Mutating a minibinder against an HTH hxlR-type domain-containing protein

The target, an HTH hxlR-type domain-containing protein: MRPAMVHSEQGCQQYQHAIELIGKRWTGLVIMVLLDGPQRFSAIAEQLGGVSDRMLSERLKELESEGMIERRVYAETPVRIEYRLTPKGAALAPVIEAVQQWSRAWPQEEYAEPQEEAA

The starting binder, 75 residues long: GLTPKEKRFFRAFLEVIEALGIDDDEDDDYGLFQLVEAKYRADNEDDDESSAELMDRFYALRDLKREYGKERLLQ

Predicted structure:
């Protein structure tokens, strides 16, 4: 099967939208966290480490409106809430992984982790 | 049913939306959360839960309220 060449106004707009969505700060990292399974807000915040609650709330709202994640509430005692990838969101896994592979192959010097000395 | 802490948080939520005369479908979810958090912490000074943990409770209770109604949740 040959890939169709997508060089239409619609195809360009779809590509641009996708790039702008996944290129926002924290979006790719949220998706990566959720690839390991459903997580509550506090667990996502802890795993990202540097995101403010406001920013994480905004990213999750965006991803939900795009159909990439869904929030599920469970009427348990205590109540429980989880975010999870939809099939559409999970389909981004290869894209996120490719970005990771590329970034590891071509690291930015300013983000390199300091070499730790033995204590 | 809700735990005692969840009921106290939910009561703070209801007080805020009533005082502002708003519905829980407010576009500024985080702004509403901040008001509910401030009210809750003022009434529960011993609670040391993080804001992120309270965000979990906020979203859960808001979604359950939309689904079941406030009176069922307070039983």

The site on the target combines a nonpolar patch (Phe41, Val73, Ala75, Pro78, Val79 and Ile81) with polar residues, including the positively charged Arg40, Arg54, Lys61 and Arg71. The binder lays its third helix across the patch. Its N-terminus and first helix meet the target loop around Pro78, while its second helix meets target Asp53 and Arg54.

All structures and outcomes here are computed rather than measured, with changes in binding reflecting how a predictive model rates each variant's interface. Each variant is built on and compared with the working design, meaning the best one so far.

1. What does G1A do at the binder's N-terminus? Its predicted effect is neutral, and Gly1 stays. Both glycine and alanine form a backbone hydrogen bond to target Thr77. That bond needs no side chain from the binder, which probably explains why an added methyl group matters so little.

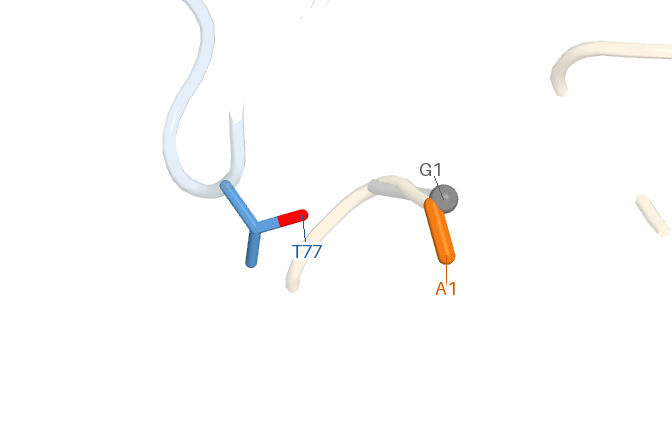
G1A is shown with the old residue in gray, the new one in orange and target Thr77 in blue. In every panel, a dashed line is a polar contact in that particular model; only those that persist from model to model count as bonds in the text.

2. How does E6Q, in the first helix, fare? The predicted effect is strongly negative, so the mutation is dropped. Binder Glu6 rests against target Pro78 and Val79 and hydrogen-bonds to the Val79 backbone, whereas the glutamine variant cannot be placed reliably on the target. The two side chains are almost the same size, which suggests that the charged carboxylate, a strong hydrogen-bond acceptor, matters here.

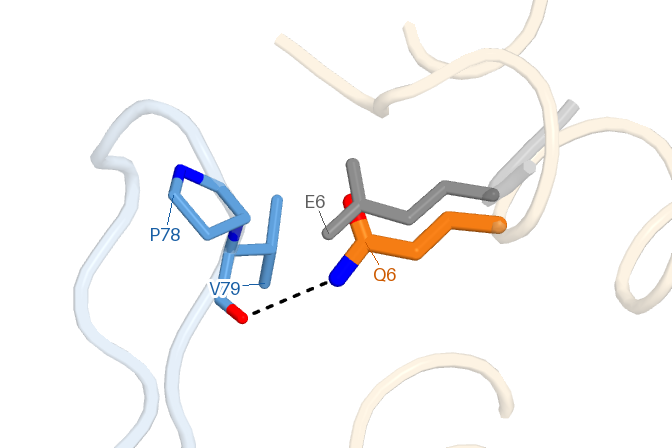
Binder mutation E6Q appears beside target Pro78 and Val79.

3. What happens when D56L and Y59W enter the third helix together? They have a large negative predicted effect, and neither is kept. Binder Asp56 forms a salt bridge with target Arg40 and hydrogen-bonds to Ser42 and to the backbone of Phe41 and Ser42. Binder Tyr59 hydrogen-bonds to target Ser57 and lies against Arg71 and Ile81. Leucine cannot make the aspartate's bonds, and tryptophan may be too bulky, but the variant has no dependable bound structure and either mutation could be responsible.

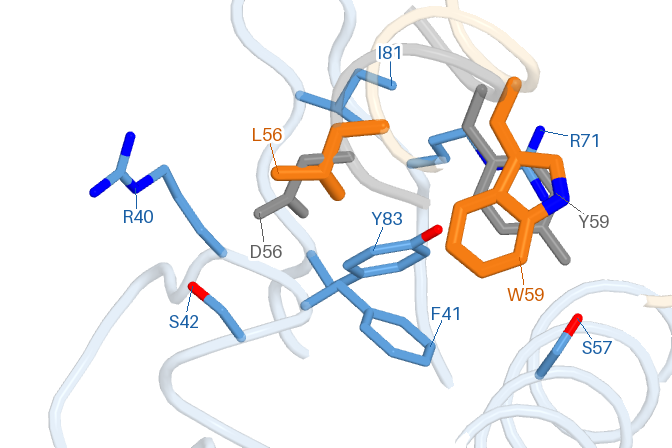
Y59W and D56L are shown among target Arg40, Phe41, Ser42, Ser57, Arg71, Ile81 and Tyr83.

4. What comes of pairing L2I, near the N-terminus, with L61Y in the third helix? The predicted effect is sharply negative, and both leucines stay. Binder Leu61 packs against target Val79, which binder Leu2 only grazes. The variant's position on the target is uncertain. A tyrosine ring might crowd Val79, though its effect cannot be separated from that of the isoleucine.

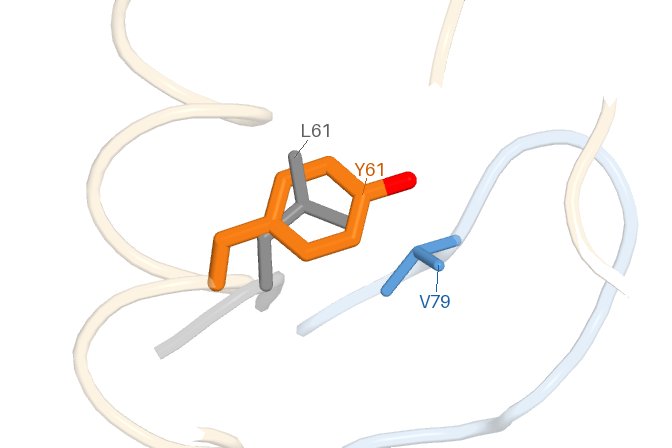
Binder mutation L61Y is shown next to target Val79.

5. How does the binder respond to D29E in the second helix and L64H in the third? The pair is strongly negative in its predicted effect and is discarded. Binder Asp29 just brushes target Lys61, while binder Leu64 sits against target Val73, Ala75 and Val79. No reliable complex emerges for the variant. Polar histidine plausibly suits that nonpolar surface less well, but D29E may also contribute.

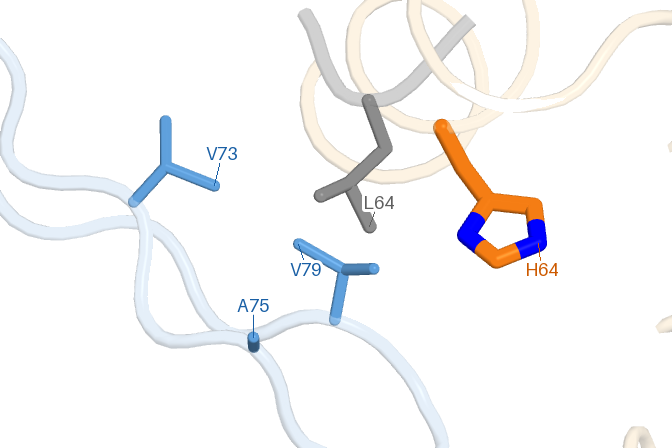
L64H appears with target Val73, Ala75 and Val79.

6. What follows from D63S in the third helix? A large negative effect is predicted, so Asp63 stays. This binder aspartate makes a salt bridge with target Arg71 and touches Val73, and with serine the binding arrangement becomes uncertain. Binder Arg62 and Arg66 also lie near target Arg71, so removing the acid may both break an ion pair and leave repulsion between the arginines unbalanced.

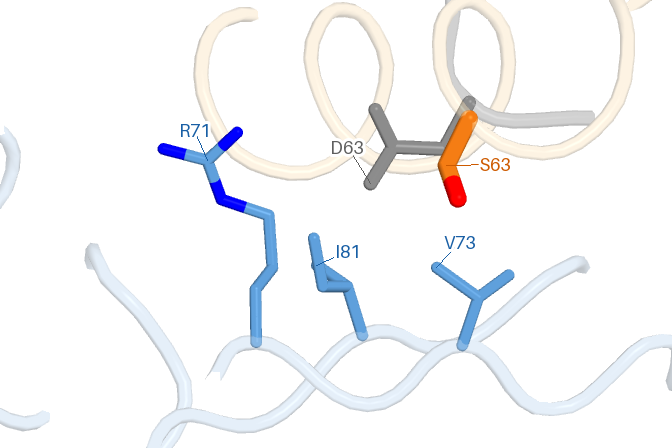
D63S is shown with target Arg71, Val73 and Ile81.

7. What do Q34H in the second helix and D56N in the third do together? Their predicted effect is heavily negative, and the working design is unchanged. Binder Gln34 hydrogen-bonds to target Arg54, and binder Asp56 engages target Arg40, Phe41 and Ser42. The variant is too uncertainly placed to show new contacts. Asparagine keeps the aspartate's shape but lacks the charge for a salt bridge, a likely cost, although the histidine could matter too.

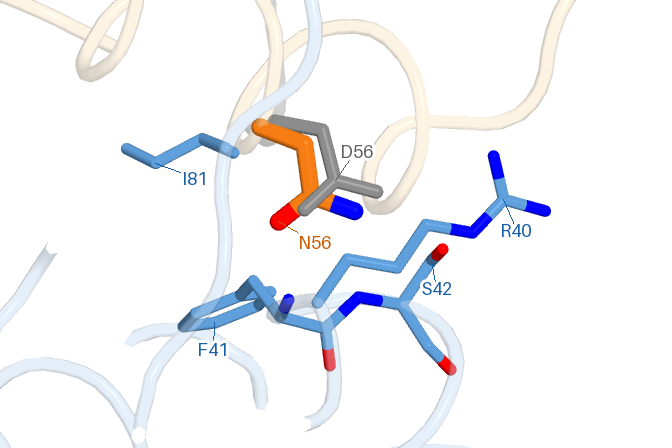
D56N, with the variant laid onto the earlier design's pose, is shown near target Arg40, Phe41, Ser42 and Ile81.

8. What does E6N do in the first helix? The predicted effect is strongly negative, and Glu6 stays. In place of the glutamate's hold on target Pro78 and Val79, there is no well-defined complex. Asparagine is both uncharged and shorter, so it is probably a poor substitute in the hydrogen bond to the target backbone.

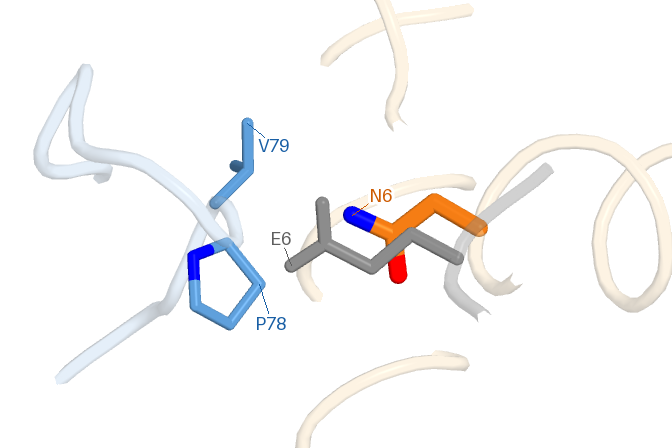
Binder mutation E6N appears beside target Pro78 and Val79.

9. How does K39R, in the second helix, turn out? Its predicted effect is positive, and this variant becomes the working design. Neither lysine nor arginine keeps up any contact with the target, although elsewhere binder Ala52 gains a backbone hydrogen bond to target Asp53. A small shift in how the helices sit is possible, but no contact at position 39 explains the gain.

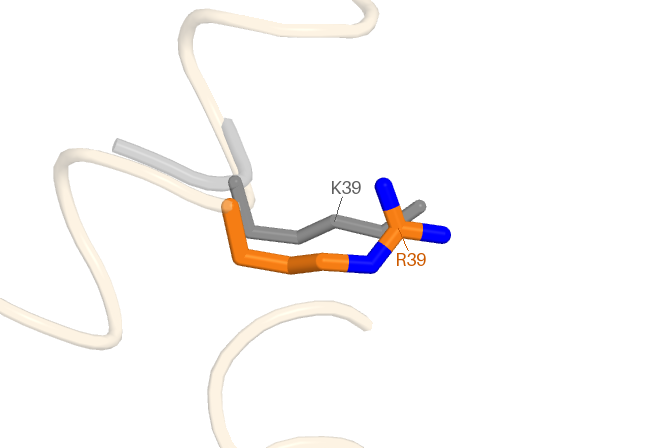
Binder mutation K39R is shown with no target residue close enough to draw.

10. What happens with D29M and L35A, both in the second helix? The prediction is a large negative effect, so both are dropped. Binder Asp29 only skims target Lys61, binder Leu35 has no lasting target contact, and the variant cannot be positioned with confidence. The contacts offer little explanation. Losing a negative charge near the lysine, or weakening the binder's own packing, might contribute.

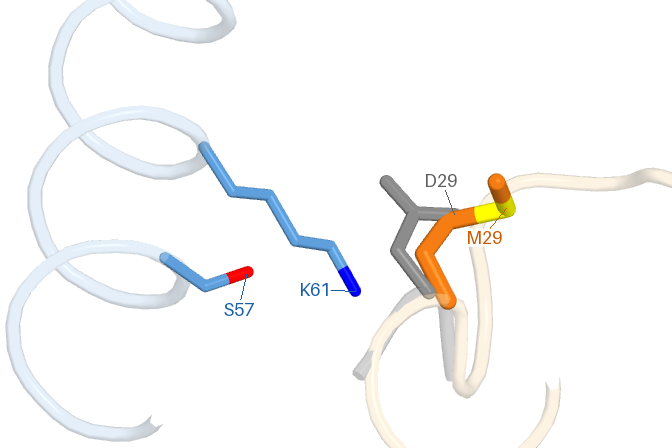
D29M is shown near target Ser57 and Lys61.

11. What results from V16A in the first helix together with Y59I in the third? The pair has a positive predicted effect, and both join the working design. Binder position 16 has no steady target contact before or after. Binder Ile59 keeps the tyrosine's packing against target Phe41, Arg71 and Ile81 while giving up its hydrogen bond to Ser57. That bond thus appears dispensable, and a compact nonpolar side chain may fit well here, but neither mutation can be credited alone.

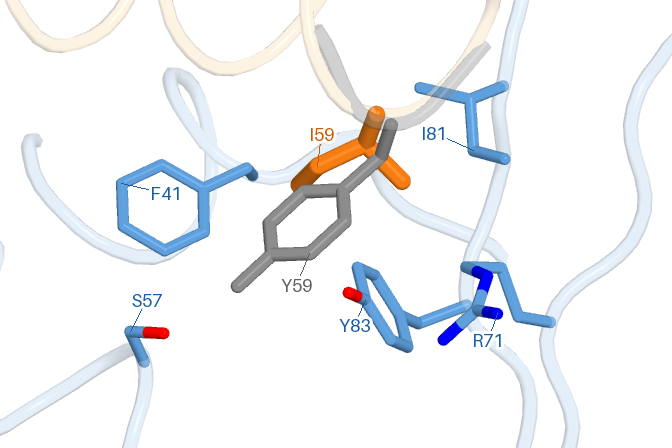
Y59I appears among target Phe41, Ser57, Arg71, Ile81 and Tyr83.

12. How does E67I, further along the third helix, fare? The predicted effect is positive, and the mutation is carried forward. Binder residue 67 makes only glancing contact with target Val73, whether it is glutamate or isoleucine. A nonpolar side chain may be easier to accommodate than a charge at the edge of this patch, though no new contact accounts for the improvement.

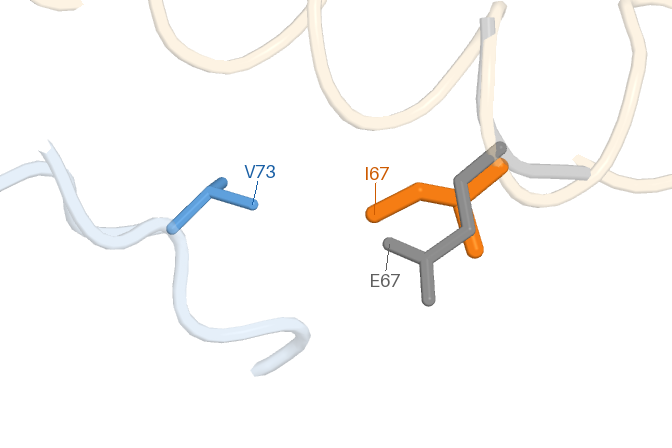
Binder mutation E67I is shown beside target Val73.

13. What do D56W and L64I do in the third helix? Together their predicted effect is severely negative, and neither is adopted. The working design has Asp56 bonded to target Arg40, Phe41 and Ser42, and Leu64 against target Val73, Ala75 and Val79. The variant yields no trustworthy bound arrangement. Bulky tryptophan cannot reproduce a carboxylate's bonds, and isoleucine branches closer to the backbone than leucine, so either could disturb the fit.

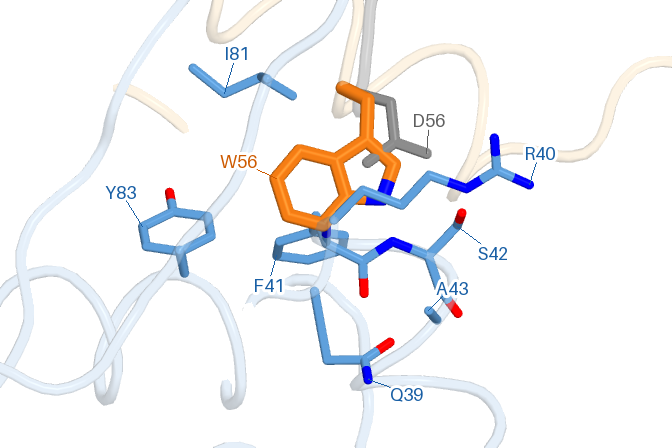
D56W, with the variant laid onto the earlier design's pose, is shown among target residues including Arg40, Phe41, Ser42 and Ile81.

14. What comes of D27N, in the loop before the second helix? The predicted effect is negligible, so Asp27 stays. In the working design this residue only brushes target Lys61, and asparagine does the same. Such a marginal contact seems to depend little on charge.

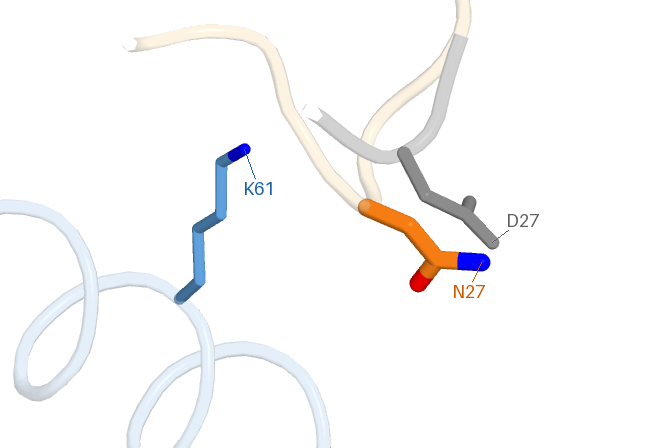
Binder mutation D27N appears next to target Lys61.

15. How does the binder respond to E6Y in the first helix? A negative effect is predicted, and Glu6 is retained. Tyrosine still lies against target Pro78 and Val79 but loses the hydrogen bond to the Val79 backbone. Binder Gly1 also loses its bond to target Thr77, and binder Leu61 and Leu64 lose their packing with target Val79 and Ala75, respectively. Taken with E6Q and E6N, this suggests that the glutamate holds the binder in register with the whole loop, a role that ring packing only partly replaces.

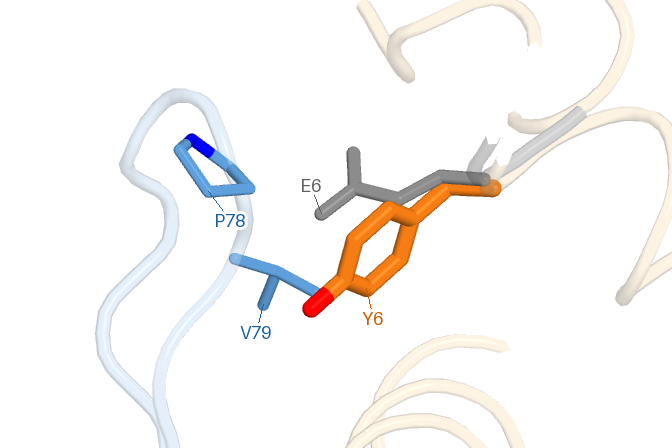
E6Y is shown with target Pro78 and Val79.

16. What happens when G31Q and D43E are made in the second helix? Their combined predicted effect is neutral, and the working design stays as it is. Neither binder position has a persistent target contact before or after, so the larger side chains are presumably accommodated without disturbing the interface.

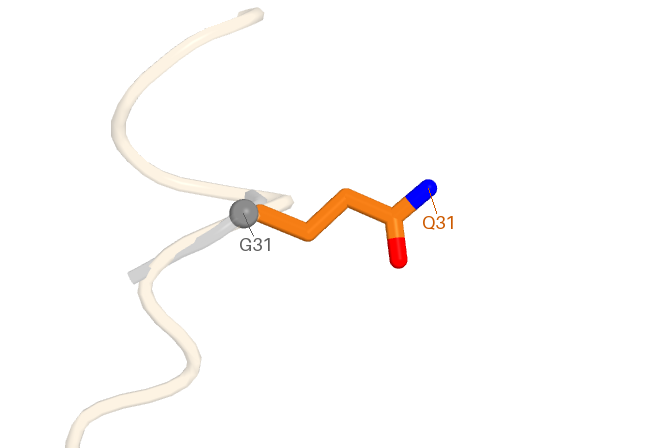
Binder mutation G31Q is shown with no target residue near enough to draw.

17. What does S50T do in the loop leading into the third helix? Essentially no effect is predicted, and Ser50 stays. Threonine keeps the hydroxyl and adds a methyl group. Neither residue steadily engages the target, which is consistent with the unchanged outcome.

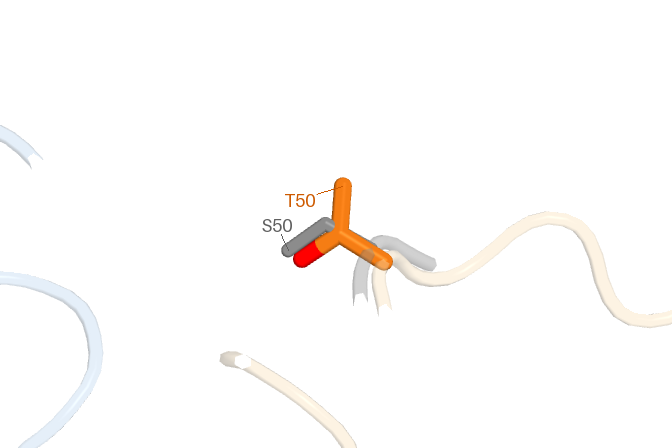
Binder mutation S50T appears with no target residue within drawing range.

18. How do D29K in the second helix and S51K in the third turn out? The predicted effect is strongly negative, and both are discarded. Binder position 29 has no stable target contact in either design, while binder Lys51 packs against target Asp53, which the serine only grazed. A lysine beside an aspartate would ordinarily look favorable, so the contacts do not explain the loss. One possibility is that the added positive charge is unwelcome near a site rich in arginine and lysine.

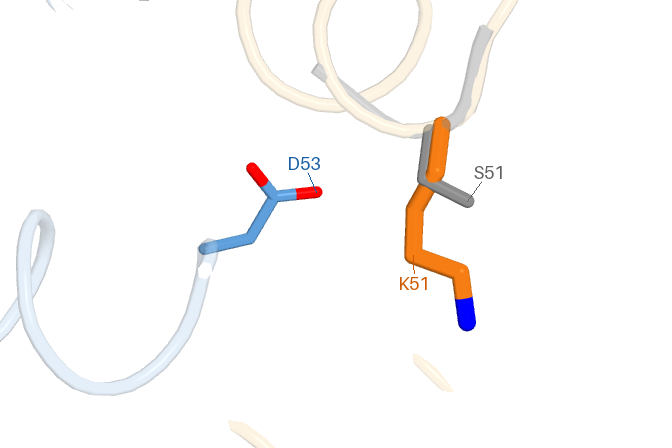
Binder mutation S51K is shown beside target Asp53.

The best design overall carries V16A, K39R, Y59I and E67I, whose combined predicted effect relative to the start is strongly positive. Its interface is modelled with confidence.

Its sequence is: GLTPKEKRFFRAFLEAIEALGIDDDEDDDYGLFQLVEARYRADNEDDDESSAELMDRFIALRDLKRIYGKERLLQ

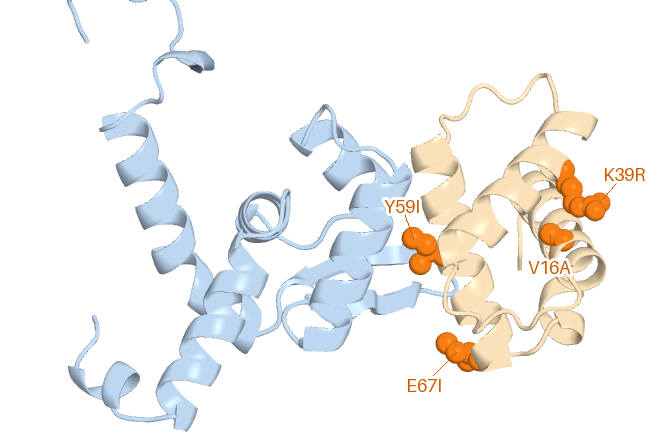
The final complex is shown with the target in pale blue, the binder in pale orange and the side chains that differ from the start as orange spheres.

Against this target, the predictions favor a binder with well-placed acidic side chains around a nonpolar helix face. Binder Glu6 bonds to the backbone of target Val79, and binder Asp63 pairs with target Arg71. Single mutations support keeping both. Binder Asp56, which bonds to target Arg40, Phe41 and Ser42, also appears important, though it is only ever replaced alongside another mutation.

On the nonpolar face, the favored design sets Ala52 and Met55 against target Phe41, and Ile59 against target Phe41, Arg71, Ile81 and Tyr83. Binder Ala60, Leu61 and Leu64 cover the patch formed by target Val73, Ala75, Val79 and Ile81. The predictions also prefer isoleucine to glutamate at binder position 67 and arginine to lysine at 39, for reasons the contacts leave open, while Ala16 and Ile59 are supported only as a pair. Binder positions 1, 27, 31, 43 and 50 tolerate the substitutions tried.

Above all, the predictions argue against removing the acidic anchors, even for similar amides. With less certainty, because the evidence comes from paired mutations, they also argue against replacing binder Leu61, Leu64 or Asp29, and against adding lysines near this positively charged site.